The target is a GIY-YIG nuclease family protein: MKSTAQDTNINPSKYHFVYILQCRDGSFYTGYAVNIEHRLREHQRGRGSKYVRSRLPVKLVYYEVYTSKESAMSREAEIKKMPRKKKEELIKNSGVRSQNSE

The starting binder is an antibody Fv: VH: EVQLVQSGAEVKKPGESLKISCKGSGYNLNNDFIGWVRQMPGKGLEWMGYILILFSDTRYSEKFKVQVTISADKSISTAYLQWSSLKASDTAMYYCARIFLLPALTDDDPVWGQGTLVTVSS VL: DIVMTQTPLSLSVTPGQPASISCRSSQSLVDSYGDILLHWYLQKPGQSPQLLIYEVSIRASGVPDRFSGSGSGTDFTLKISRVEAEDVGVYYCMQRLQGPITFGQGTKVEIK

In silico complex, binder last:
């Protein structure tokens, strides 16, 4: 089995991320990524989805980690269907600090 | 605000075991990558390894792989660094840190614990 | 392992004067996406490290504009245009391109 060359690196390709961005207009965008840091840089540089590009700047307000692509994608679909108040509850309880920390 | 709170300073003798802890204040850290960093007296920062608490998935710097154990208890959202037999050369400040995500990617700066001073002497 | 080399290891600066710290990596810190994973931390006396600049040149939240970063590939610089008393501490460059994460040796900045 081929792992990363170094044991100490955070290896995003091992994990699957479901995330929520808060856009400039306050709306939420739900996405999926393996390399979440790169995907977020793409969004912020205007290379992400069309929805996000028109609403820059954005910031990450929530994420969940999975070891299965299928579980992550199922959860992404579930989160996309949630009403805004439910998404706000997820964000409030996460380890990723919401915009309300101030 | 996310804060990482570490267990208090320790004074130990060579050969003793030790387990120090790192816990999120007011937040569940289970989805976070929590790293451990050593700083020997008068020296710089050294990365030891990390854990993703939710899965107890660990990675070690090769230097530290056999010297320490990184672990977690997800039921209390806590990461640990432990030694089975301390040596005088383990005397150092130990930090836990959430540094996986950078400020451009979140509202928060990377978060570091306050540090745990471990002193090992005869 | 990627070796990070800082120079100088110590600086003694008159208040209000500039300071410059160099960091060199043993290999390029540019990832396959073109991002440069070089960061600067400041550790003030008795405190935990705090992020100062990320991705070469972008200041972290609350960092005053007298701090600037530049560089490319393997050769990076942190500049303080006018050193103030609260800037005292040890500055570290850090790479996150590949594991293990590695830091420079640190540059201690003191006021004369």
């Amino acid at each position: 089995m081929k792992s990363t060359a170094q044991d100490t690196n955070i290896n995003p390709s091992k994990y699957h991320f479901v995330y929520i961005l808060q856009c400039r207009d306050g709306s939420f965008y739900t996405g999926y990524a393996v390399n979440i840091e790169h995907r977020l840089r793409e969004h912020q540089r205007g290379r992400g989805s069309k929805y996000v590009r028109s609403r820059l700047p954005v910031k990450l307000v929530y994420y969940e980690v999975y070891t299965s692509k299928e579980s992550a994608m199922s959860r992404e679909a579930e989160i996309k269907k949630m009403p805004r108040k439910k998404k706000e509850e997820l964000i409030k309880n996460s380890g990723v600090r919401s915009q309300n920390s101030e | 605000e996310v804060q990482l709170v570490q267990s208090g300073a320790e004074v130990k003798k060579p050969g003793e075991s030790l387990k120090i802890s790192c816990k999120g204040s007011g937040y569940n850290l289970n989805n976070d990558f929590i790293g451990w960093v050593r700083q020997m007296p008068g020296k710089g920062l050294e990365w030891m390894g990390y854990i993703l608490i939710l899965f107890s998935d660990t990675r070690y710097s090769e230097k530290f792989k056999v010297q320490v154990t990184i672990s977690a208890d997800k039921s209390i959202s806590t990461a640990y660094l432990q030694w089975s037999s301390l040596k005088a050369s383990d005397t150092a400040m130990y930090y836990c840190a959430r540094i996986f995500l950078l400020p451009a990617l979140t509202d928060d700066d990377p978060v570091w614990g306050q540090g745990t001073l471990v002193t090992v002497s005869s | 392992d990627i070796v990070m080399t800082q120079t100088p290891l110590s600086l003694s600066v008159t208040p209000g004067q500039p300071a410059s710290i160099s960091c060199r990596s043993s290999q390029s810190l540019v990832d396959s996406y073109g991002d440069i994973l070089l960061h600067w931390y400041l550790q003030k006396p008795g405190q935990s490290p705090q992020l100062l600049i990320y991705e070469v040149s972008i200041r972290a939240s609350g960092v005053p504009d007298r701090f600037s970063g530049s560089g490319s590939g393997t050769d990076f610089t942190l500049k303080i245009s006018r050193v103030e008393a609260e800037d005292v501490g040890v500055y570290y460059c850090m790479q996150r391109l590949q594991g293990p994460i590695t830091f420079g040796q640190g540059t201690k900045v003191e006021i004369k």

The site spans strands, a helix and nearby loops of the target. Heavy-chain CDR-H1 and CDR-H2 cover target Y15, F17 and the stretch from Y63 to T67, while CDR-H3 reaches target I36, L40 and L60. The light chain meets the helix through salt bridges to target E37, R41 and R45. Residues are numbered sequentially along each chain, without an antibody numbering scheme.

Every structure and binding outcome described here is computed rather than measured. Each mutant is made from, and compared with, the best design so far, called the incumbent.

## Mutant 1: CDR-H1 and CDR-H3

Heavy-chain N31L, T106V and D107G together reduce predicted binding. Leucine keeps the backbone hydrogen bond to target Y63 but cannot replace the asparagine's bond to the backbone of target V65. Valine loses the packing against target L60 and V96, and glycine removes a salt bridge to target K59. The binder also moves, and no single loss can be blamed.

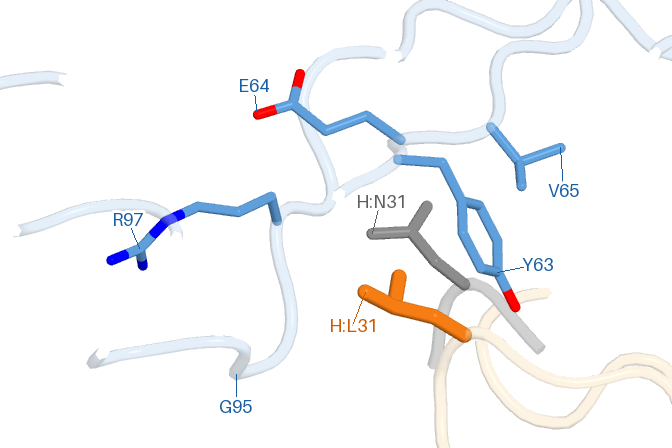
Heavy-chain N31L beside target Y63, E64 and V65, with the old side chain in gray, the new one in orange and target residues in blue. Dashes in these pictures mark polar contacts in a single prediction; the text follows the consensus of the predictions, so the two can differ.

## Mutant 2: heavy-chain position 27

With heavy-chain Y27L, predicted binding is essentially unchanged. Leucine rests against target G95 as tyrosine does, which suggests that this contact needs no aromatic ring. The starting design remains the incumbent.

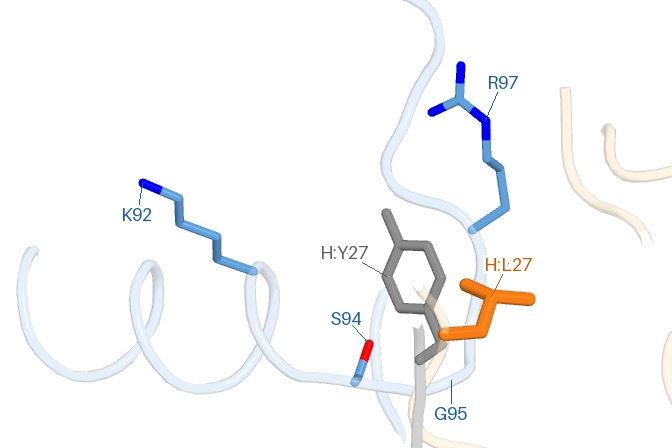
Heavy-chain Y27L near target S94, G95 and R97.

## Mutant 3: adjacent CDR-H3 residues

The modelled interaction holds about level with heavy-chain L105I, T106H and D107L, which are not kept. Isoleucine still meets target L40 but loses the contact with target E37 and the backbone hydrogen bond to target L60. Histidine only grazes the surface, and the salt bridge to target K59 disappears again, so that ion pair appears dispensable.

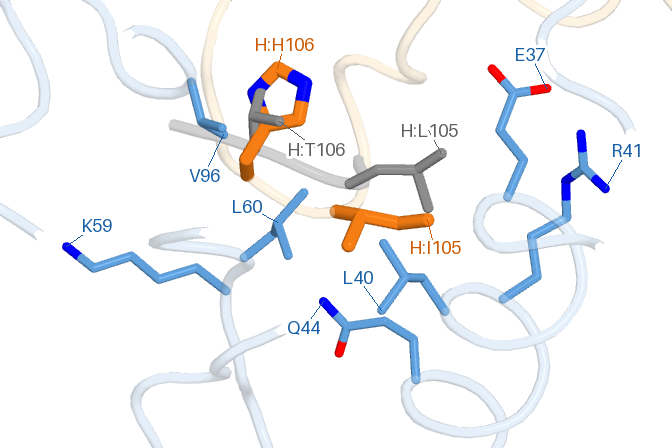
Heavy-chain L105I and T106H among target E37, L40, K59 and L60.

## Mutant 4: a hydroxyl in CDR-H2

Heavy-chain F55Y improves predicted binding and gives a new incumbent. The ring still lies against target V65 and T67, though no longer Y66, and the residue gains a hydrogen bond to the V65 backbone. Exposed backbone along a strand offers polar partners beside nonpolar side chains, and tyrosine plausibly benefits by engaging both.

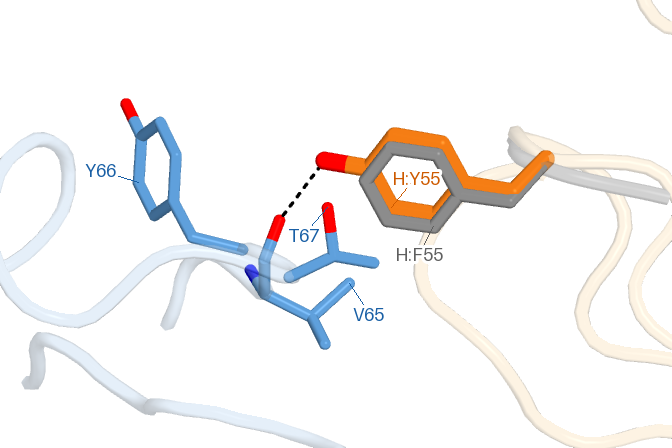
Heavy-chain F55Y beside target V65, Y66 and T67.

## Mutant 5: alanine in CDR-H2

The modelled interaction gets weaker with heavy-chain Y55A. Alanine loses the hydrogen bond and packing at target V65 and scarcely reaches target T67. As the binder resettles, heavy-chain N31 also loses its bond to V65. The tyrosine, which stays, thus seems to help position neighbouring contacts.

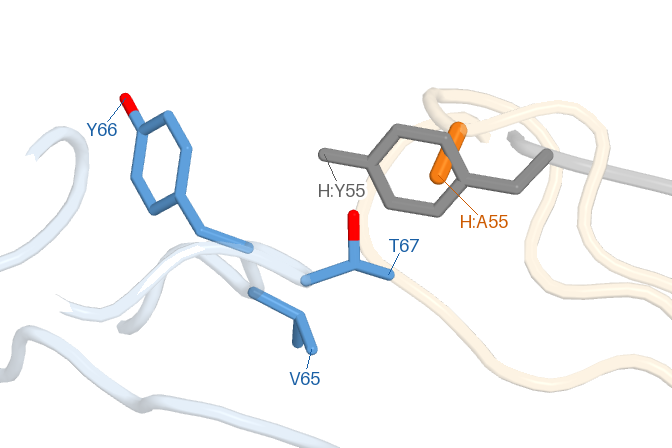
Heavy-chain Y55A beside target V65, Y66 and T67.

## Mutant 6: across the heavy-chain loops

Heavy-chain N31H, L54K and T106N strengthen the modelled interaction, and all three enter the incumbent. Histidine lies along target Y63, E64 and V65, preserving the hydrogen bond to the V65 backbone but not the one to Y63. Lysine bonds to the V65 backbone too, where leucine makes only a glancing contact, while heavy-chain Y55 gives up its own bond there.

The new asparagine loses threonine's contact with target L60. The gain therefore more plausibly arises along the strand, although no substitution is tested alone.

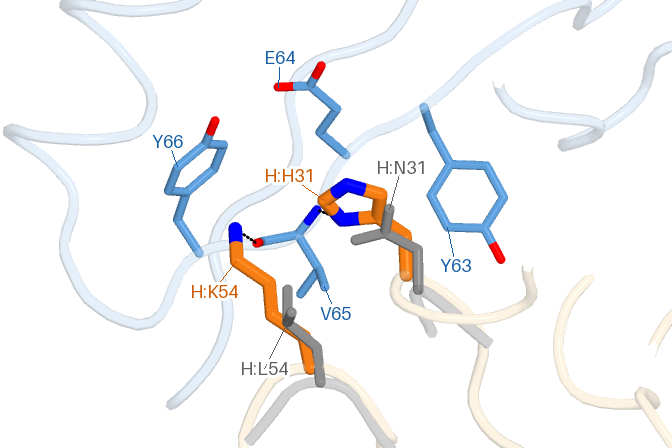
Heavy-chain N31H and L54K along target Y63 to Y66.

## Mutant 7: CDR-H1, CDR-H2 and CDR-L1

Predicted binding is reduced by heavy-chain F33M and K54I with light-chain D31K, so the incumbent stands. Methionine keeps the contact with target I10 but loses the ring's packing against target Y15 and F17. Isoleucine has no side-chain donor for the backbone of target V65, and the light-chain charge reversal removes a salt bridge to target R41. The binder shifts, and any of these losses could contribute.

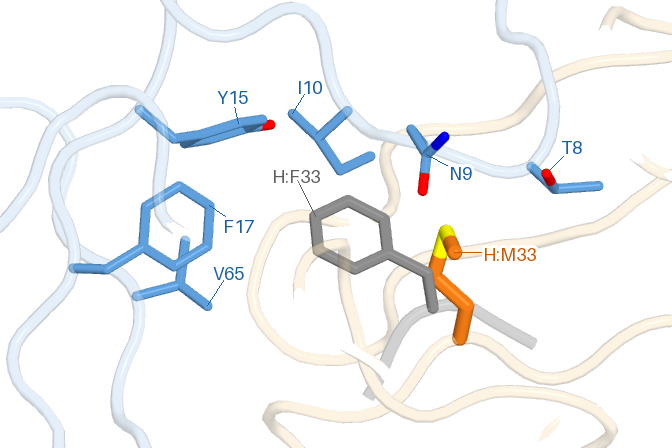
Heavy-chain F33M near target I10, Y15 and F17.

## Mutant 8: heavy-chain aspartates

Heavy-chain D32V, D107W and D108L leave predicted binding about the same and are not carried forward. Valine trades a hydrogen bond to target Y63 for contact with target G95. Tryptophan reaches target L60, and leucine adds target Y63 and V96 to an existing contact with R97. The wider nonpolar coverage brings no net benefit, perhaps because the lost hydrogen bond offsets it.

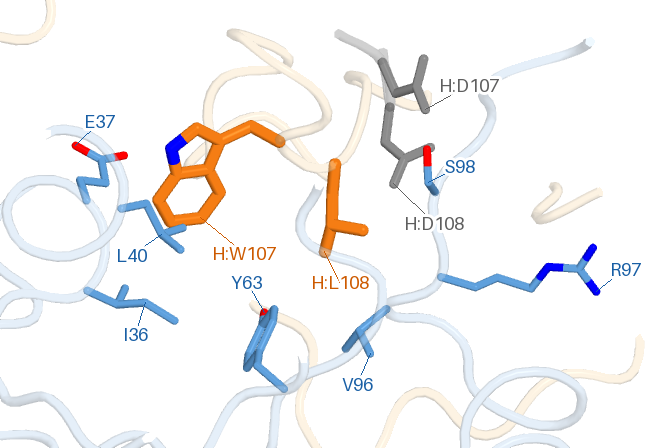
Heavy-chain D107W and D108L near target Y63, V96 and R97, with the old binder laid onto the new pose.

## Mutant 9: light-chain position 35

Light-chain D35R makes the modelled interaction much weaker and is discarded. Aspartate pairs with both target R41 and R45, a helical turn apart. Arginine breaks those salt bridges and puts a positive charge beside R41, and the binder moves. A new bridge to target E37 does not compensate. Because this substitution stands alone, it is good evidence that the arginine patch favors an acidic partner.

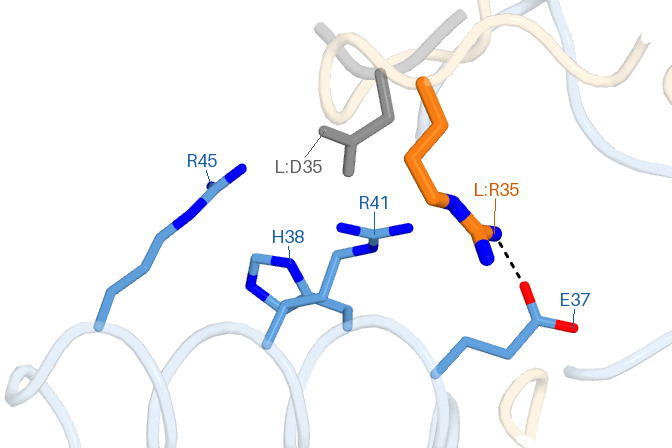
Light-chain D35R among target E37, H38, R41 and R45.

## Mutant 10: CDR-H2 and CDR-L1

Heavy-chain L52F and Y55H with light-chain Y33I sharply reduce predicted binding, leaving the incumbent in place. Phenylalanine keeps target V65 but loses Y15, and histidine keeps target T67 but loses Y66. Isoleucine retains target H38 while adding contact with R41 and a backbone hydrogen bond to R45. The thinner heavy-chain packing is the likelier cause, though the effects cannot be separated.

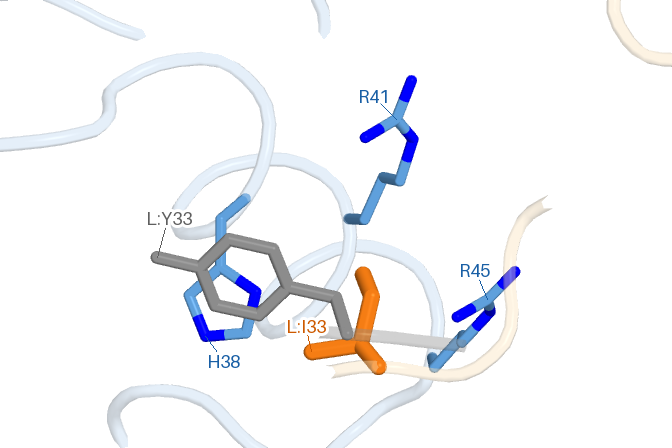
Light-chain Y33I near target H38, R41 and R45, with the old binder laid onto the new pose.

## Mutant 11: CDR-H2 and CDR-H3

With heavy-chain K54P, Y55F and A104G, the modelled interaction gets far weaker, and none is kept. Proline loses lysine's hydrogen bond to the backbone of target V65, and heavy-chain H31 lets go of V65 as well. Phenylalanine still covers target V65 to T67, while glycine, like alanine, only brushes target Q44. The lost strand bonds, possibly with a proline-imposed change in loop shape, offer a reasonable explanation.

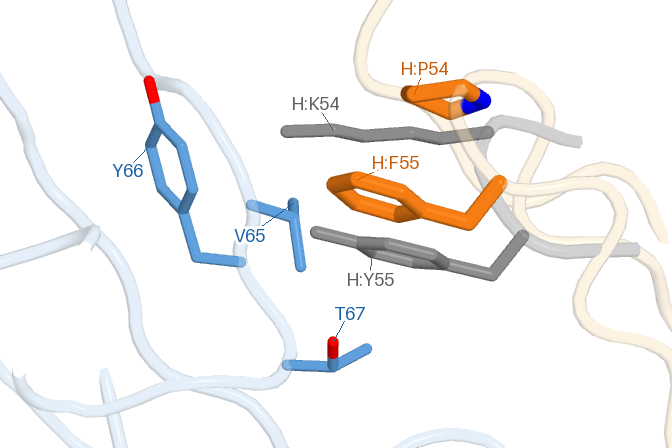
Heavy-chain Y55F and K54P beside target V65, Y66 and T67.

## Mutant 12: CDR-H1, CDR-L1 and CDR-L3

Predicted binding hardly changes with heavy-chain F33W and light-chain S32G and R96D, and the incumbent stays. In a shifted pose, tryptophan preserves the packing against target Y15 and F17 and exchanges target I10 for N11 and P12. Glycine gives up only a faint contact with target A5. Aspartate loses the salt bridge to target E37, so that bridge is either minor or compensated.

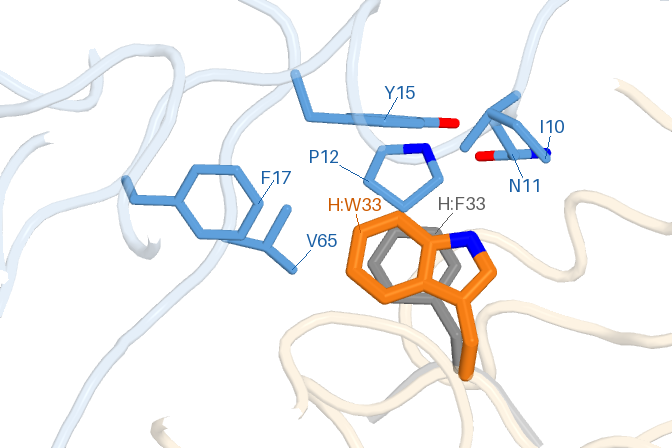
Heavy-chain F33W among target N11, P12, Y15 and F17.

## Mutant 13: aromatic residues in both chains

Heavy-chain L102F with light-chain A60F and G99W improves predicted binding, and this mutant becomes the incumbent. Where leucine merely skims target E37, heavy-chain F102 settles among target I36, E37, L40, L60 and Y63, a largely nonpolar surface between helix and strands that suits a broad ring.

Light-chain W99 turns a marginal contact into a backbone-to-backbone hydrogen bond with target T8, whereas light-chain F60 has no lasting contact. The binder shifts, and heavy-chain R59 gains bonds to the backbone of target D7 and N9. The new ring packing is an attractive explanation, but the gain belongs to the set.

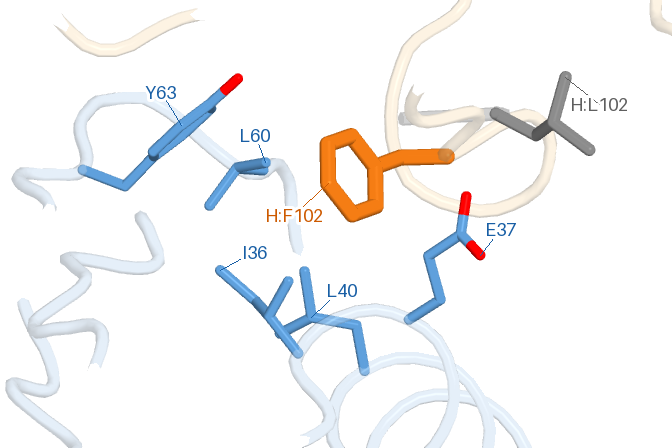
Heavy-chain L102F among target I36, E37, L40, L60 and Y63.

## Mutant 14: heavy-chain positions 55, 98 and 102

Heavy-chain Y55W, R98N and F102R weaken the modelled interaction and are not adopted. Arginine abandons the surface that phenylalanine covers, consistent with the cost of burying a charge there. Tryptophan bonds to the backbone of target V65 as heavy-chain K54 loses that bond, and position 98 remains at the fringe of target Y63. The lost packing at position 102 is the leading suspect, though it is not isolated.

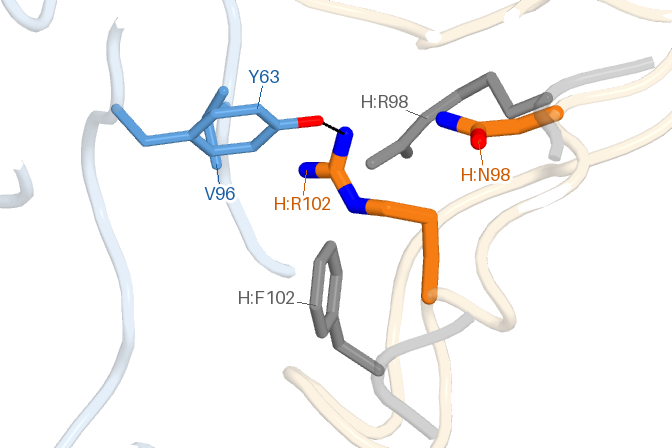
Heavy-chain F102R and R98N near target Y63 and V96, with the old binder laid onto the new pose.

## Mutant 15: light-chain position 96

Light-chain R96S leaves the modelled interaction about as strong as before and is not retained. The salt bridge to target E37 and the packing against target I10 give way to a backbone hydrogen bond with target N9. As the pose adjusts, heavy-chain F33 and Y50 take up contact with I10, which may explain why the arginine can be spared.

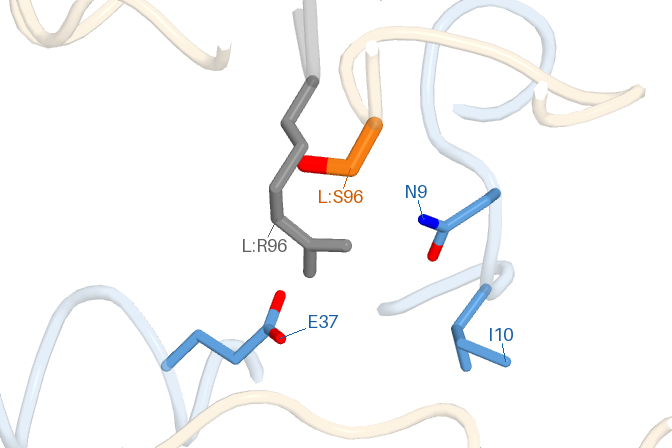
Light-chain R96S near target N9, I10 and E37.

## Mutant 16: light-chain position 101

With light-chain I101Y, predicted binding is effectively unchanged, and the incumbent stands. Isoleucine touches target I10, whereas tyrosine lies against target N9 and bonds to its backbone. The binder shifts and heavy-chain R59 loses its bonds to target D7 and N9, suggesting an even exchange along this loop.

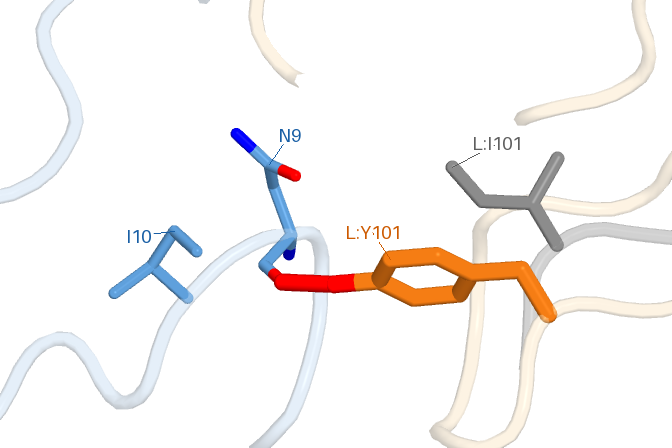
Light-chain I101Y beside target N9 and I10.

## The resulting design

The best design overall is mutant 13: VH: EVQLVQSGAEVKKPGESLKISCKGSGYNLNHDFIGWVRQMPGKGLEWMGYILIKYSDTRYSEKFKVQVTISADKSISTAYLQWSSLKASDTAMYYCARIFLFPALNDDDPVWGQGTLVTVSS VL: DIVMTQTPLSLSVTPGQPASISCRSSQSLVDSYGDILLHWYLQKPGQSPQLLIYEVSIRFSGVPDRFSGSGSGTDFTLKISRVEAEDVGVYYCMQRLQWPITFGQGTKVEIK

It carries heavy-chain N31H, L54K, F55Y, L102F and T106N with light-chain A60F and G99W. Its predicted binding is greatly improved over the start, and its interface is modelled with confidence.

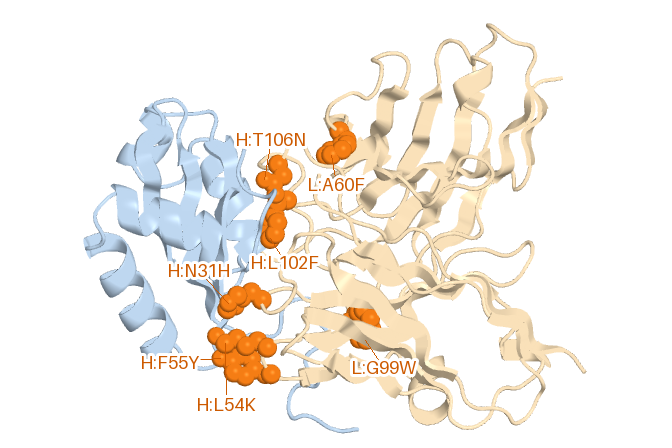
The whole final complex, with the target in pale blue, the binder in pale orange and side chains that differ from the start as orange spheres.

## What this target wants

Along target Y63 to T67, the predictions favor packing combined with hydrogen bonds to the V65 backbone. Tyrosine at heavy-chain 55 outperforms phenylalanine and alanine, and combined substitutions support donors such as heavy-chain H31 and K54. At target R41 and R45, they favor acidic side chains, most clearly light-chain D35, which light-chain D31 and E55 accompany.

On the evidence of combined substitutions, they also favor phenylalanine at heavy-chain 102 between helix and strands, an aromatic ring at heavy-chain 33 over target Y15 and F17, and leucine at heavy-chain 52.

The changes to avoid are positive charge facing the target's arginine pair, arginine at heavy-chain 102, truncation of heavy-chain 55 and loss of the bonds to target V65. The salt bridges to target K59 and E37, and the exact contacts around target N9 and I10, appear more open to variation.